# Editing a minibinder against a toprim domain protein

The starting design is a 64-residue minibinder with two helices and a strand between them. Its target is a toprim domain-containing protein from Enterocloster clostridioformis, possibly a single domain of it.

Target sequence: MLKFLKRTKNLYPSTMPLYICEAPIDAISLYELTHENAIYAAMGGLKPNVAFNIIQEFSTCKNGDSRNRRKIVIATDNDEPGNKFVESFPAPHERICSDLKDWNEDLFYLQ

Starting design: QKIMKAMRKLSKYQKKYLEKTGDAFIFNPKGSLKELVKKVIEFFEEIAKDPEAKKLLEKLKKLL

Here is the predicted structure of the unmutated complex.
Amino acid sequence: MLKFLKRTKNLYPSTMPLYICEAPIDAISLYELTHENAIYAAMGGLKPNVAFNIIQEFSTCKNGDSRNRRKIVIATDNDEPGNKFVESFPAPHERICSDLKDWNEDLFYLQ
Amino acid sequence: QKIMKAMRKLSKYQKKYLEKTGDAFIFNPKGSLKELVKKVIEFFEEIAKDPEAKKLLEKLKKLL
């Protein structure tokens, strides 16, 4: 459920990317590593239906901004299941992954 | 640092909740890490039933 962002409504410009991670700590760690002004999401696992619902919630087409599609970045773990999820994901997307297994491992390695 | 270590421990309870419900965890960081952590605490206080998760939430509050 999109609990604490749904109440602020669609104030997110189309230039703001959407990062989709597996676990909440991965999404938080990615933010701590990049400090990028973006939408960060965690599916709670490798769940294509949840990813699709997140993408639709932040779709720019609903706000009349059909010319500027939001950049969708799949940021699942750097392991076989996480990489396979990206390879099979049916919607347009980009891919980034951590150097280690996940973003939280990368964050703790740098500290 | 200490906040992120506590958040790491809390994350497995968050993951279990999301797995069970099919929900997603979503944020846009417009403030400090403290403000983000406050919102995470508010969200999970309403749903946390596990005594260990409740202890972790109280620890996070003290670290703020």

The binder's strand pairs with the target's, Phe25 and Phe27 making backbone hydrogen bonds to target Ala42 and Tyr40. The first helix runs from target Phe108 past Ile25 to Lys47, and the second meets target Phe4, Ile28 and Glu32. Residues belong to the binder unless marked as the target's.

All structures are computed, and each change in binding is a model's judgement of the interface, not a measurement.

## Histidine in place of Lys15, isoleucine in place of Asp23, threonine in place of Ile26, valine in place of Lys39

Problem: How do edits across both helices, a loop and the strand fare?

Solution: The variant is far less likely to bind, by the model, which cannot place it reliably. Ile26 lay against target Leu5, Ala41 and Phe58, and threonine's hydroxyl may suit that greasy patch poorly. The other edits could also contribute.

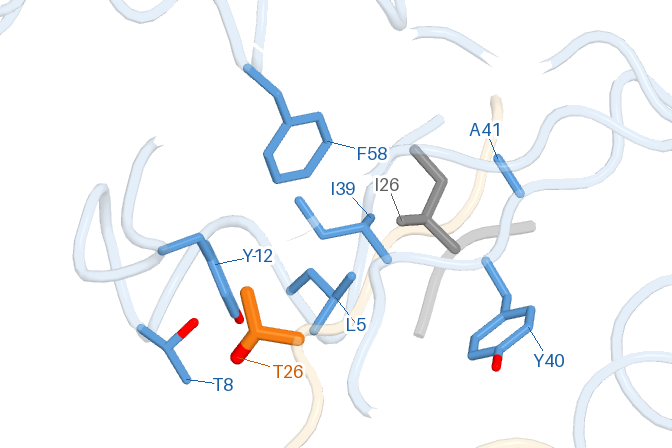
Threonine in place of Ile26, laid onto the earlier design's pose near target Leu5, Ala41 and Phe58, with the old side chain gray, the new orange and target residues blue. In every panel, a dashed line is a polar contact in that particular model; some don't hold up in repeat predictions, and the text doesn't count them.

## Glutamine in place of Leu18, glutamate in place of Gly22, tyrosine in place of Phe25 and Phe27

Problem: What does added polarity do in and before the strand?

Solution: It is predicted to be very damaging, leaving no dependable pose. Leu18 and Phe25 covered target Pro24, while Phe27 met target Ala27, Ile28 and Tyr31. Burying polar groups there is plausibly costly, though no edit is isolated.

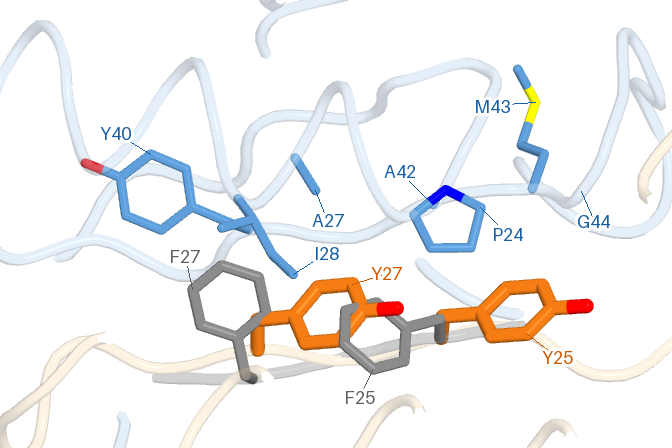
Tyrosine in place of Phe25 and Phe27, with target Pro24, Ile28, Tyr40 and Ala42.

## Asparagine in place of Asp23, valine in place of Pro29

Problem: How does editing the loops flanking the strand affect binding?

Solution: This variant is predicted to bind more weakly. Asn23 still touches target Met1, but Val29 keeps only target Tyr31 where proline also reached target Tyr40. Both strand phenylalanines lose a contact, although Phe27 gains target Leu5. Proline's rigid ring may help seat the strand.

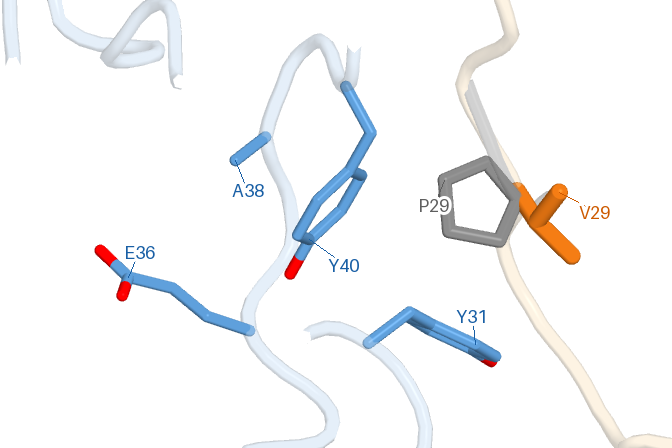
Valine in place of Pro29, with target Tyr31 and Tyr40.

## Alanine in place of Asp23, tryptophan in place of Phe27

Problem: What follows from a smaller loop residue and a larger strand ring?

Solution: The variant underperforms severely in silico, and its placement is uncertain. Phe27 sat among target Phe4, Ala27, Ile28, Tyr31 and Tyr40, where tryptophan may be too bulky. Losing Asp23, which touched target Met1, could matter too.

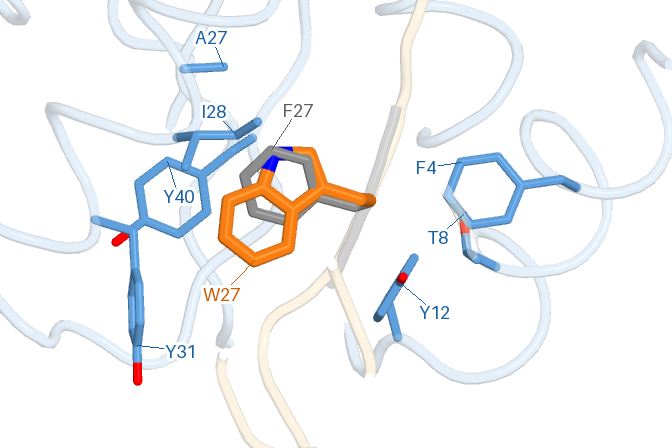
Tryptophan in place of Phe27, with target Ile28, Tyr31 and Tyr40.

## Serine in place of Thr21, glutamate in place of Lys39

Problem: What do a trimmed loop residue and a charge reversal in the second helix do?

Solution: The variant is predicted to bind more tightly and becomes the best design so far. Neither residue at 21 has a steady target contact. Lys39 lay against target Phe4, whereas Glu39 meets target Lys6. Opposite charges may help, but the two edits are not tested separately.

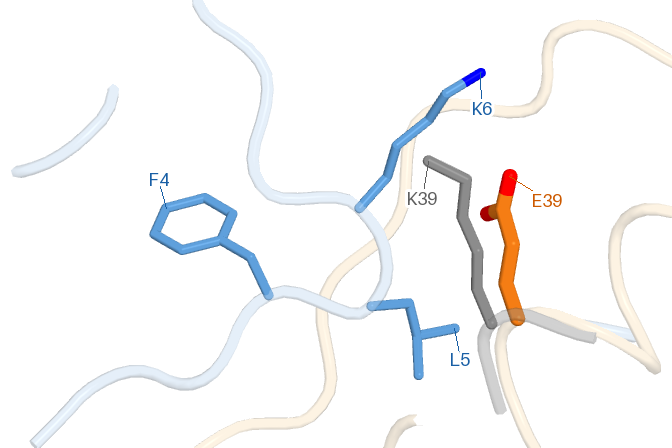
Glutamate in place of Lys39, with target Phe4, Leu5 and Lys6.

## Glutamate in place of Ala24 and Leu33, leucine in place of Phe25, arginine in place of Ile26

Problem: How does the design respond to new charges and a smaller residue at 25?

Solution: Binding is far less likely, by the model, and no convincing complex forms. Ala24 and Ile26 shared target Ile54, with Ile26 also against target Phe4 and Phe58. Charges probably suit this nonpolar surface badly, and Glu33 could repel target Glu32, which leucine touched.

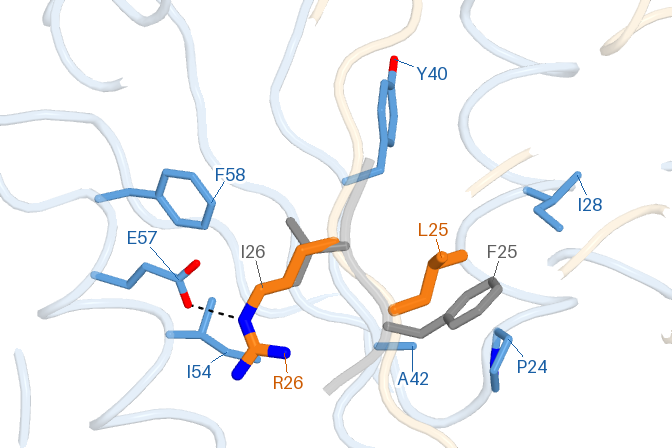
Arginine in place of Ile26 and leucine in place of Phe25, with target Pro24, Ile54 and Phe58.

## Glutamine in place of Lys30, glutamate in place of Leu36

Problem: What happens when the second helix and its preceding loop become more acidic?

Solution: Predicted binding is much weaker. Leu36 rested on target Ile28, but Glu36 moves to target Tyr31 and approaches the like charge of target Glu32. Lost nonpolar contact and repulsion are plausible causes. Gln30 only grazes target Lys6, and Asn28 loses its hydrogen bond to target Asn37.

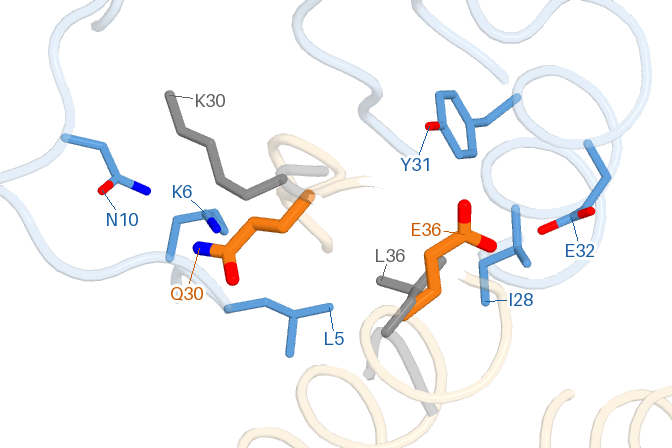
Glutamate in place of Leu36 and glutamine in place of Lys30, with target Lys6, Ile28, Tyr31 and Glu32.

## Tyrosine in place of Pro29, alanine in place of Leu36

Problem: What comes of enlarging a loop residue while shrinking one in the second helix?

Solution: The pair is predicted to be strongly damaging. Tyr29 reaches target His35, Glu36 and Asn37 and bonds to the backbone of target Ala38, but leaves target Tyr40. Ala36 trades target Ile28 for Tyr31, and Asn28 loses its hydrogen bonds. The new contacts apparently fail to compensate.

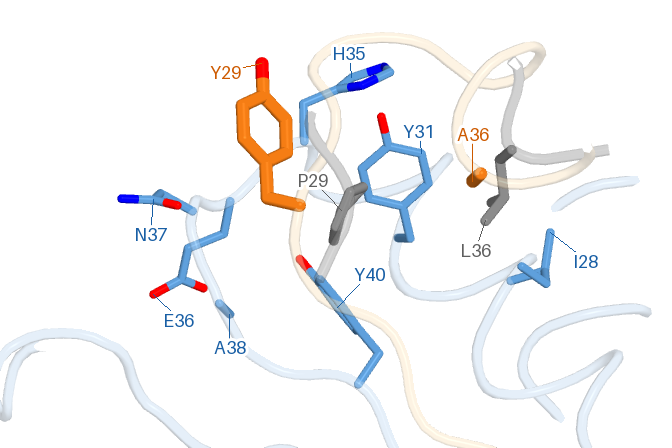
Tyrosine in place of Pro29 and alanine in place of Leu36, with target Ile28, Tyr31, Ala38 and Tyr40.

## Serine in place of Met4, methionine in place of Gln14, isoleucine in place of Phe25, tryptophan in place of Phe43

Problem: How does reshaping both helices and the strand turn out?

Solution: The variant underperforms in silico. Ser4 hydrogen-bonds to target Gln111 but gives up target Ile28 and Leu107. Ile25 keeps the backbone pairing, yet it and Trp43 both lose target Leu5. Met14 still meets target Pro24. Thinner nonpolar contact at the edited positions may explain the decline.

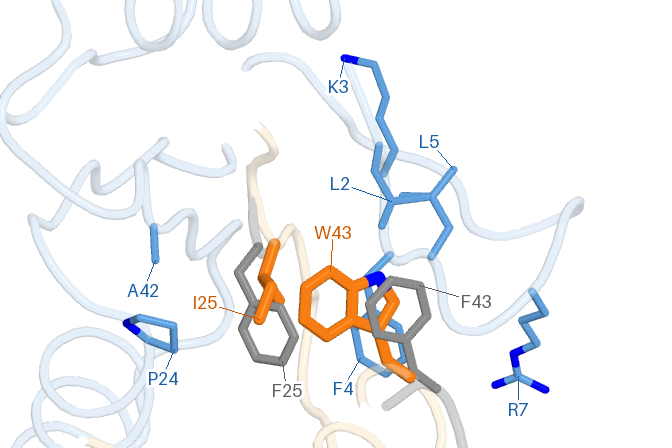
Isoleucine in place of Phe25 and tryptophan in place of Phe43, with target Lys3, Leu5, Pro24 and Ala42.

## Tryptophan in place of Gly22, asparagine in place of Lys30

Problem: What do these two loop edits change?

Solution: The model rates binding much less likely. Gly22 brushed target Met1, Lys47 and Val50, whereas Trp22 lies against target Asn49. Asn30 skims target Thr8 and Asn10. These contacts do not explain the drop, though the loop may need glycine's flexibility.

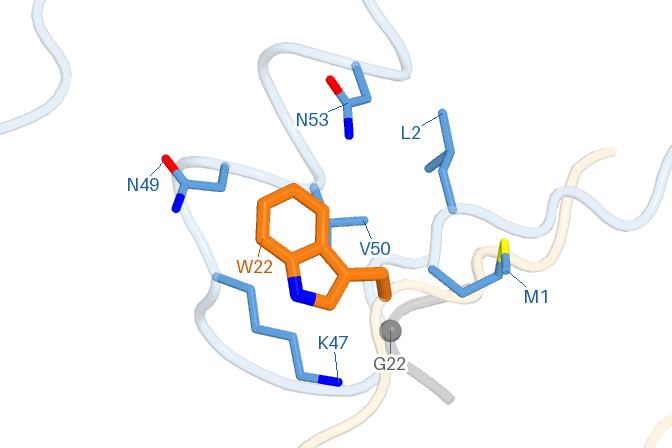
Tryptophan in place of Gly22, with target Lys47, Asn49 and Val50.

## Arginine in place of Lys5, threonine in place of Met7, isoleucine in place of Ser11, aspartate in place of Glu39

Problem: How does a reworked first helix fare alongside a shorter acid at 39?

Solution: The variant is predicted to bind far more weakly. Ile11 spreads over target Pro24, Ile25 and Ile28, Arg8 gains a salt bridge to target Glu32, and Asp39 keeps target Lys6. However, positions 5 and 7 lose their light contacts, and Met4 leaves target Ile28 and Phe108. The helix may sit less well.

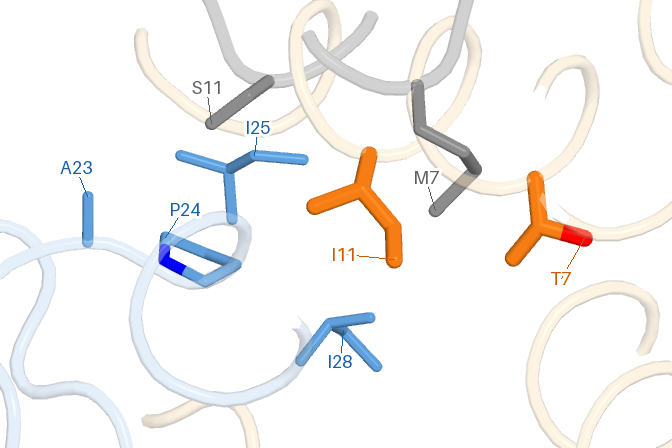
Isoleucine in place of Ser11 and threonine in place of Met7, with target Pro24, Ile25 and Ile28.

## Histidine in place of Gln1, leucine in place of Met4, tryptophan in place of Gln14 and Phe25

Problem: What is the effect of a set that includes two tryptophans?

Solution: It underperforms by a wide margin in silico, without a trustworthy pose. Gln14 and Phe25 both touched target Pro24, so two large rings may crowd that spot. The edits at 1 and 4 cannot be judged separately.

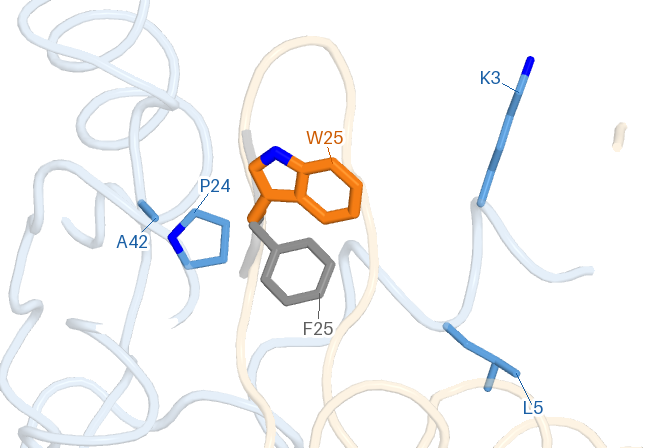
Tryptophan in place of Phe25, with target Leu5, Pro24 and Ala42.

## Proline in place of Ala24, methionine in place of Phe27

Problem: What do a stiffer loop and a flexible strand side chain do?

Solution: They are predicted to be tolerated, with little change, and are not carried forward. Pro24 keeps target Ile54. Met27 loses target Ala27 but retains target Ile28, Tyr31 and the backbone bond to Tyr40, suggesting that a ring is unnecessary here. The pose shifts, bringing Met7 onto target Ile25 and Ile28 while Ser11 and Gln14 lose contacts.

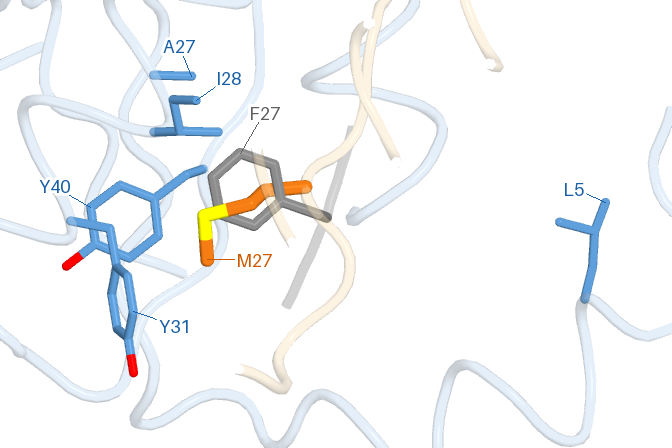
Methionine in place of Phe27, with target Ala27, Ile28, Tyr31 and Tyr40.

## Proline in place of Ala24, valine in place of Ile26, methionine in place of Phe27, glutamate in place of Asn28

Problem: How does that pair fare with two neighboring edits?

Solution: This variant outperforms the best design so far in silico and replaces it. The pose shifts again, with Pro24 adding target Leu2, and Val26 exchanging target Ala41 and Ile54 for Leu5 while keeping Phe4 and Phe58. Met27 holds the strand pairing, but Glu28 gives up asparagine's hydrogen bonds to target Asn37 and Ala38.

Comparison with the previous variant points to Val26, Glu28 or both. Valine, which is nonpolar and favors strands, may fit the shifted pose better.

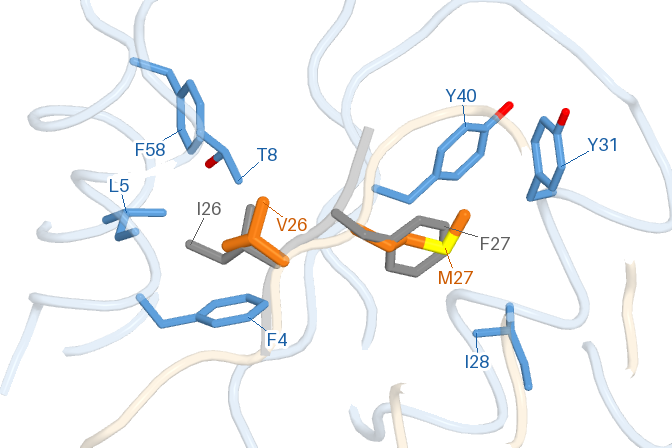
Valine in place of Ile26 and methionine in place of Phe27, with target Phe4, Leu5, Tyr31, Tyr40 and Phe58.

## Isoleucine in place of Met7, leucine in place of Pro29, phenylalanine in place of Leu33 and Val37

Problem: What do different nonpolar shapes do in the helices and a loop?

Solution: They are predicted to be highly damaging, although both phenylalanines settle against target Ile28. Ile7 trades that residue for target Ile25. Leu29 loses proline's contact with target Met16 and its backbone hydrogen bond to target Tyr31. Loop geometry may again be responsible, or the rings may crowd each other.

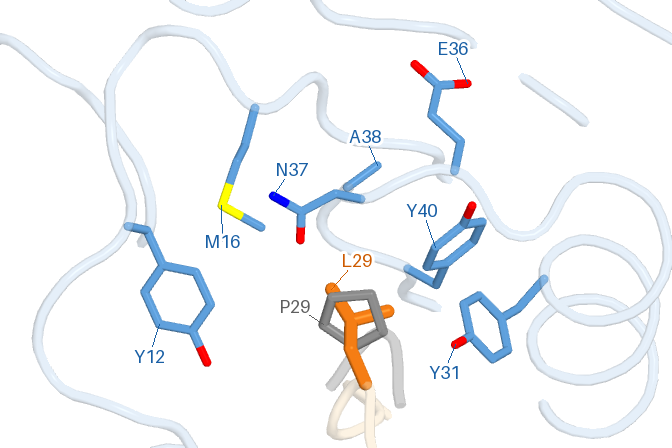
Leucine in place of Pro29, with target Met16, Tyr31 and Tyr40.

## Leucine in place of Met7, valine in place of Leu10, alanine in place of Val40, lysine in place of Glu42

Problem: How do shorter nonpolar side chains and a charge reversal affect the helices?

Solution: Weaker binding is predicted. Leu7 exchanges target Ile28 and Phe108 for Ile25, Val10 loses target Ile25, and Ala40 only grazes target Pro24 and Ile28. Position 42 has no steady contact either way. Reduced coverage probably outweighs a new salt bridge between Arg8 and target Glu105.

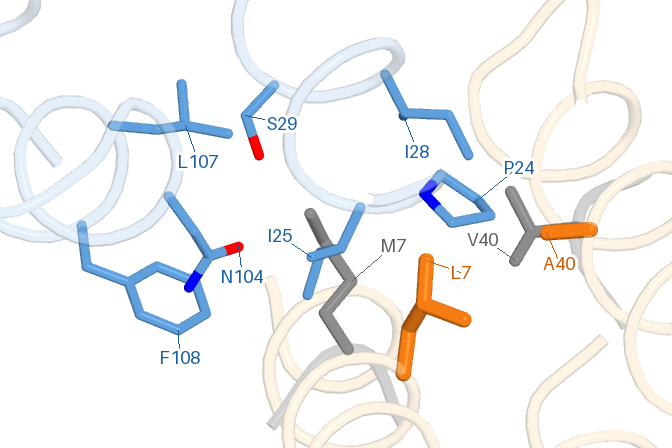
Leucine in place of Met7 and alanine in place of Val40, with target Pro24, Ile25, Ile28 and Phe108.

## The final design

The overall best carries Ser21, Pro24, Val26, Met27, Glu28 and Glu39. It is predicted to bind far more tightly than the start, with a confidently modelled interface.

Final sequence: QKIMKAMRKLSKYQKKYLEKSGDPFVMEPKGSLKELVKEVIEFFEEIAKDPEAKKLLEKLKKLL

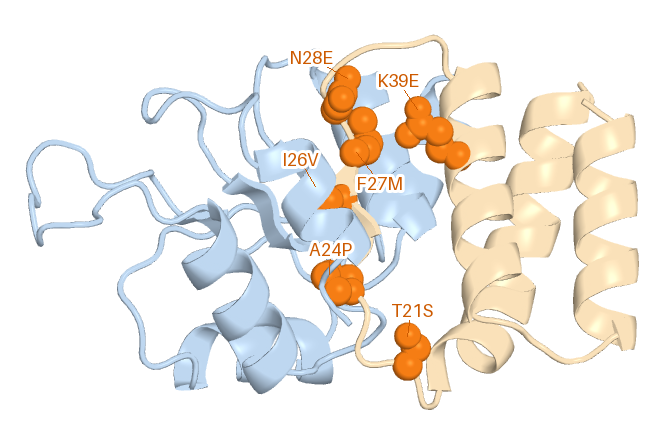
The final complex, with the target pale blue, the binder pale orange and side chains that differ from the start as orange spheres.

## What this target wants from a binder

The predictions favor a strand paired with target Tyr40 and Ala42 and lined with nonpolar side chains. That means phenylalanine at 25 against target Pro24 and Ile28, valine or isoleucine at 26 against target Phe4 and Phe58, and methionine or phenylalanine at 27 beside target Tyr31. Alanine or proline at 24 covers target Ile54, while Gly22 and Pro29 appear worth keeping in the loops.

From the helices, the model favors Met4 and Met7 near target Phe108, Leu10 on target Ile25, and nonpolar Leu18, Leu36 and Val40 around target Pro24 and Ile28. Glutamate at 39, paired with Ser21, is predicted to be advantageous.

The predictions argue against polar groups or tryptophan in the strand, acids near target Glu32, and trimming the helices' nonpolar contacts. Because every variant combines edits, these preferences remain inferences about individual positions.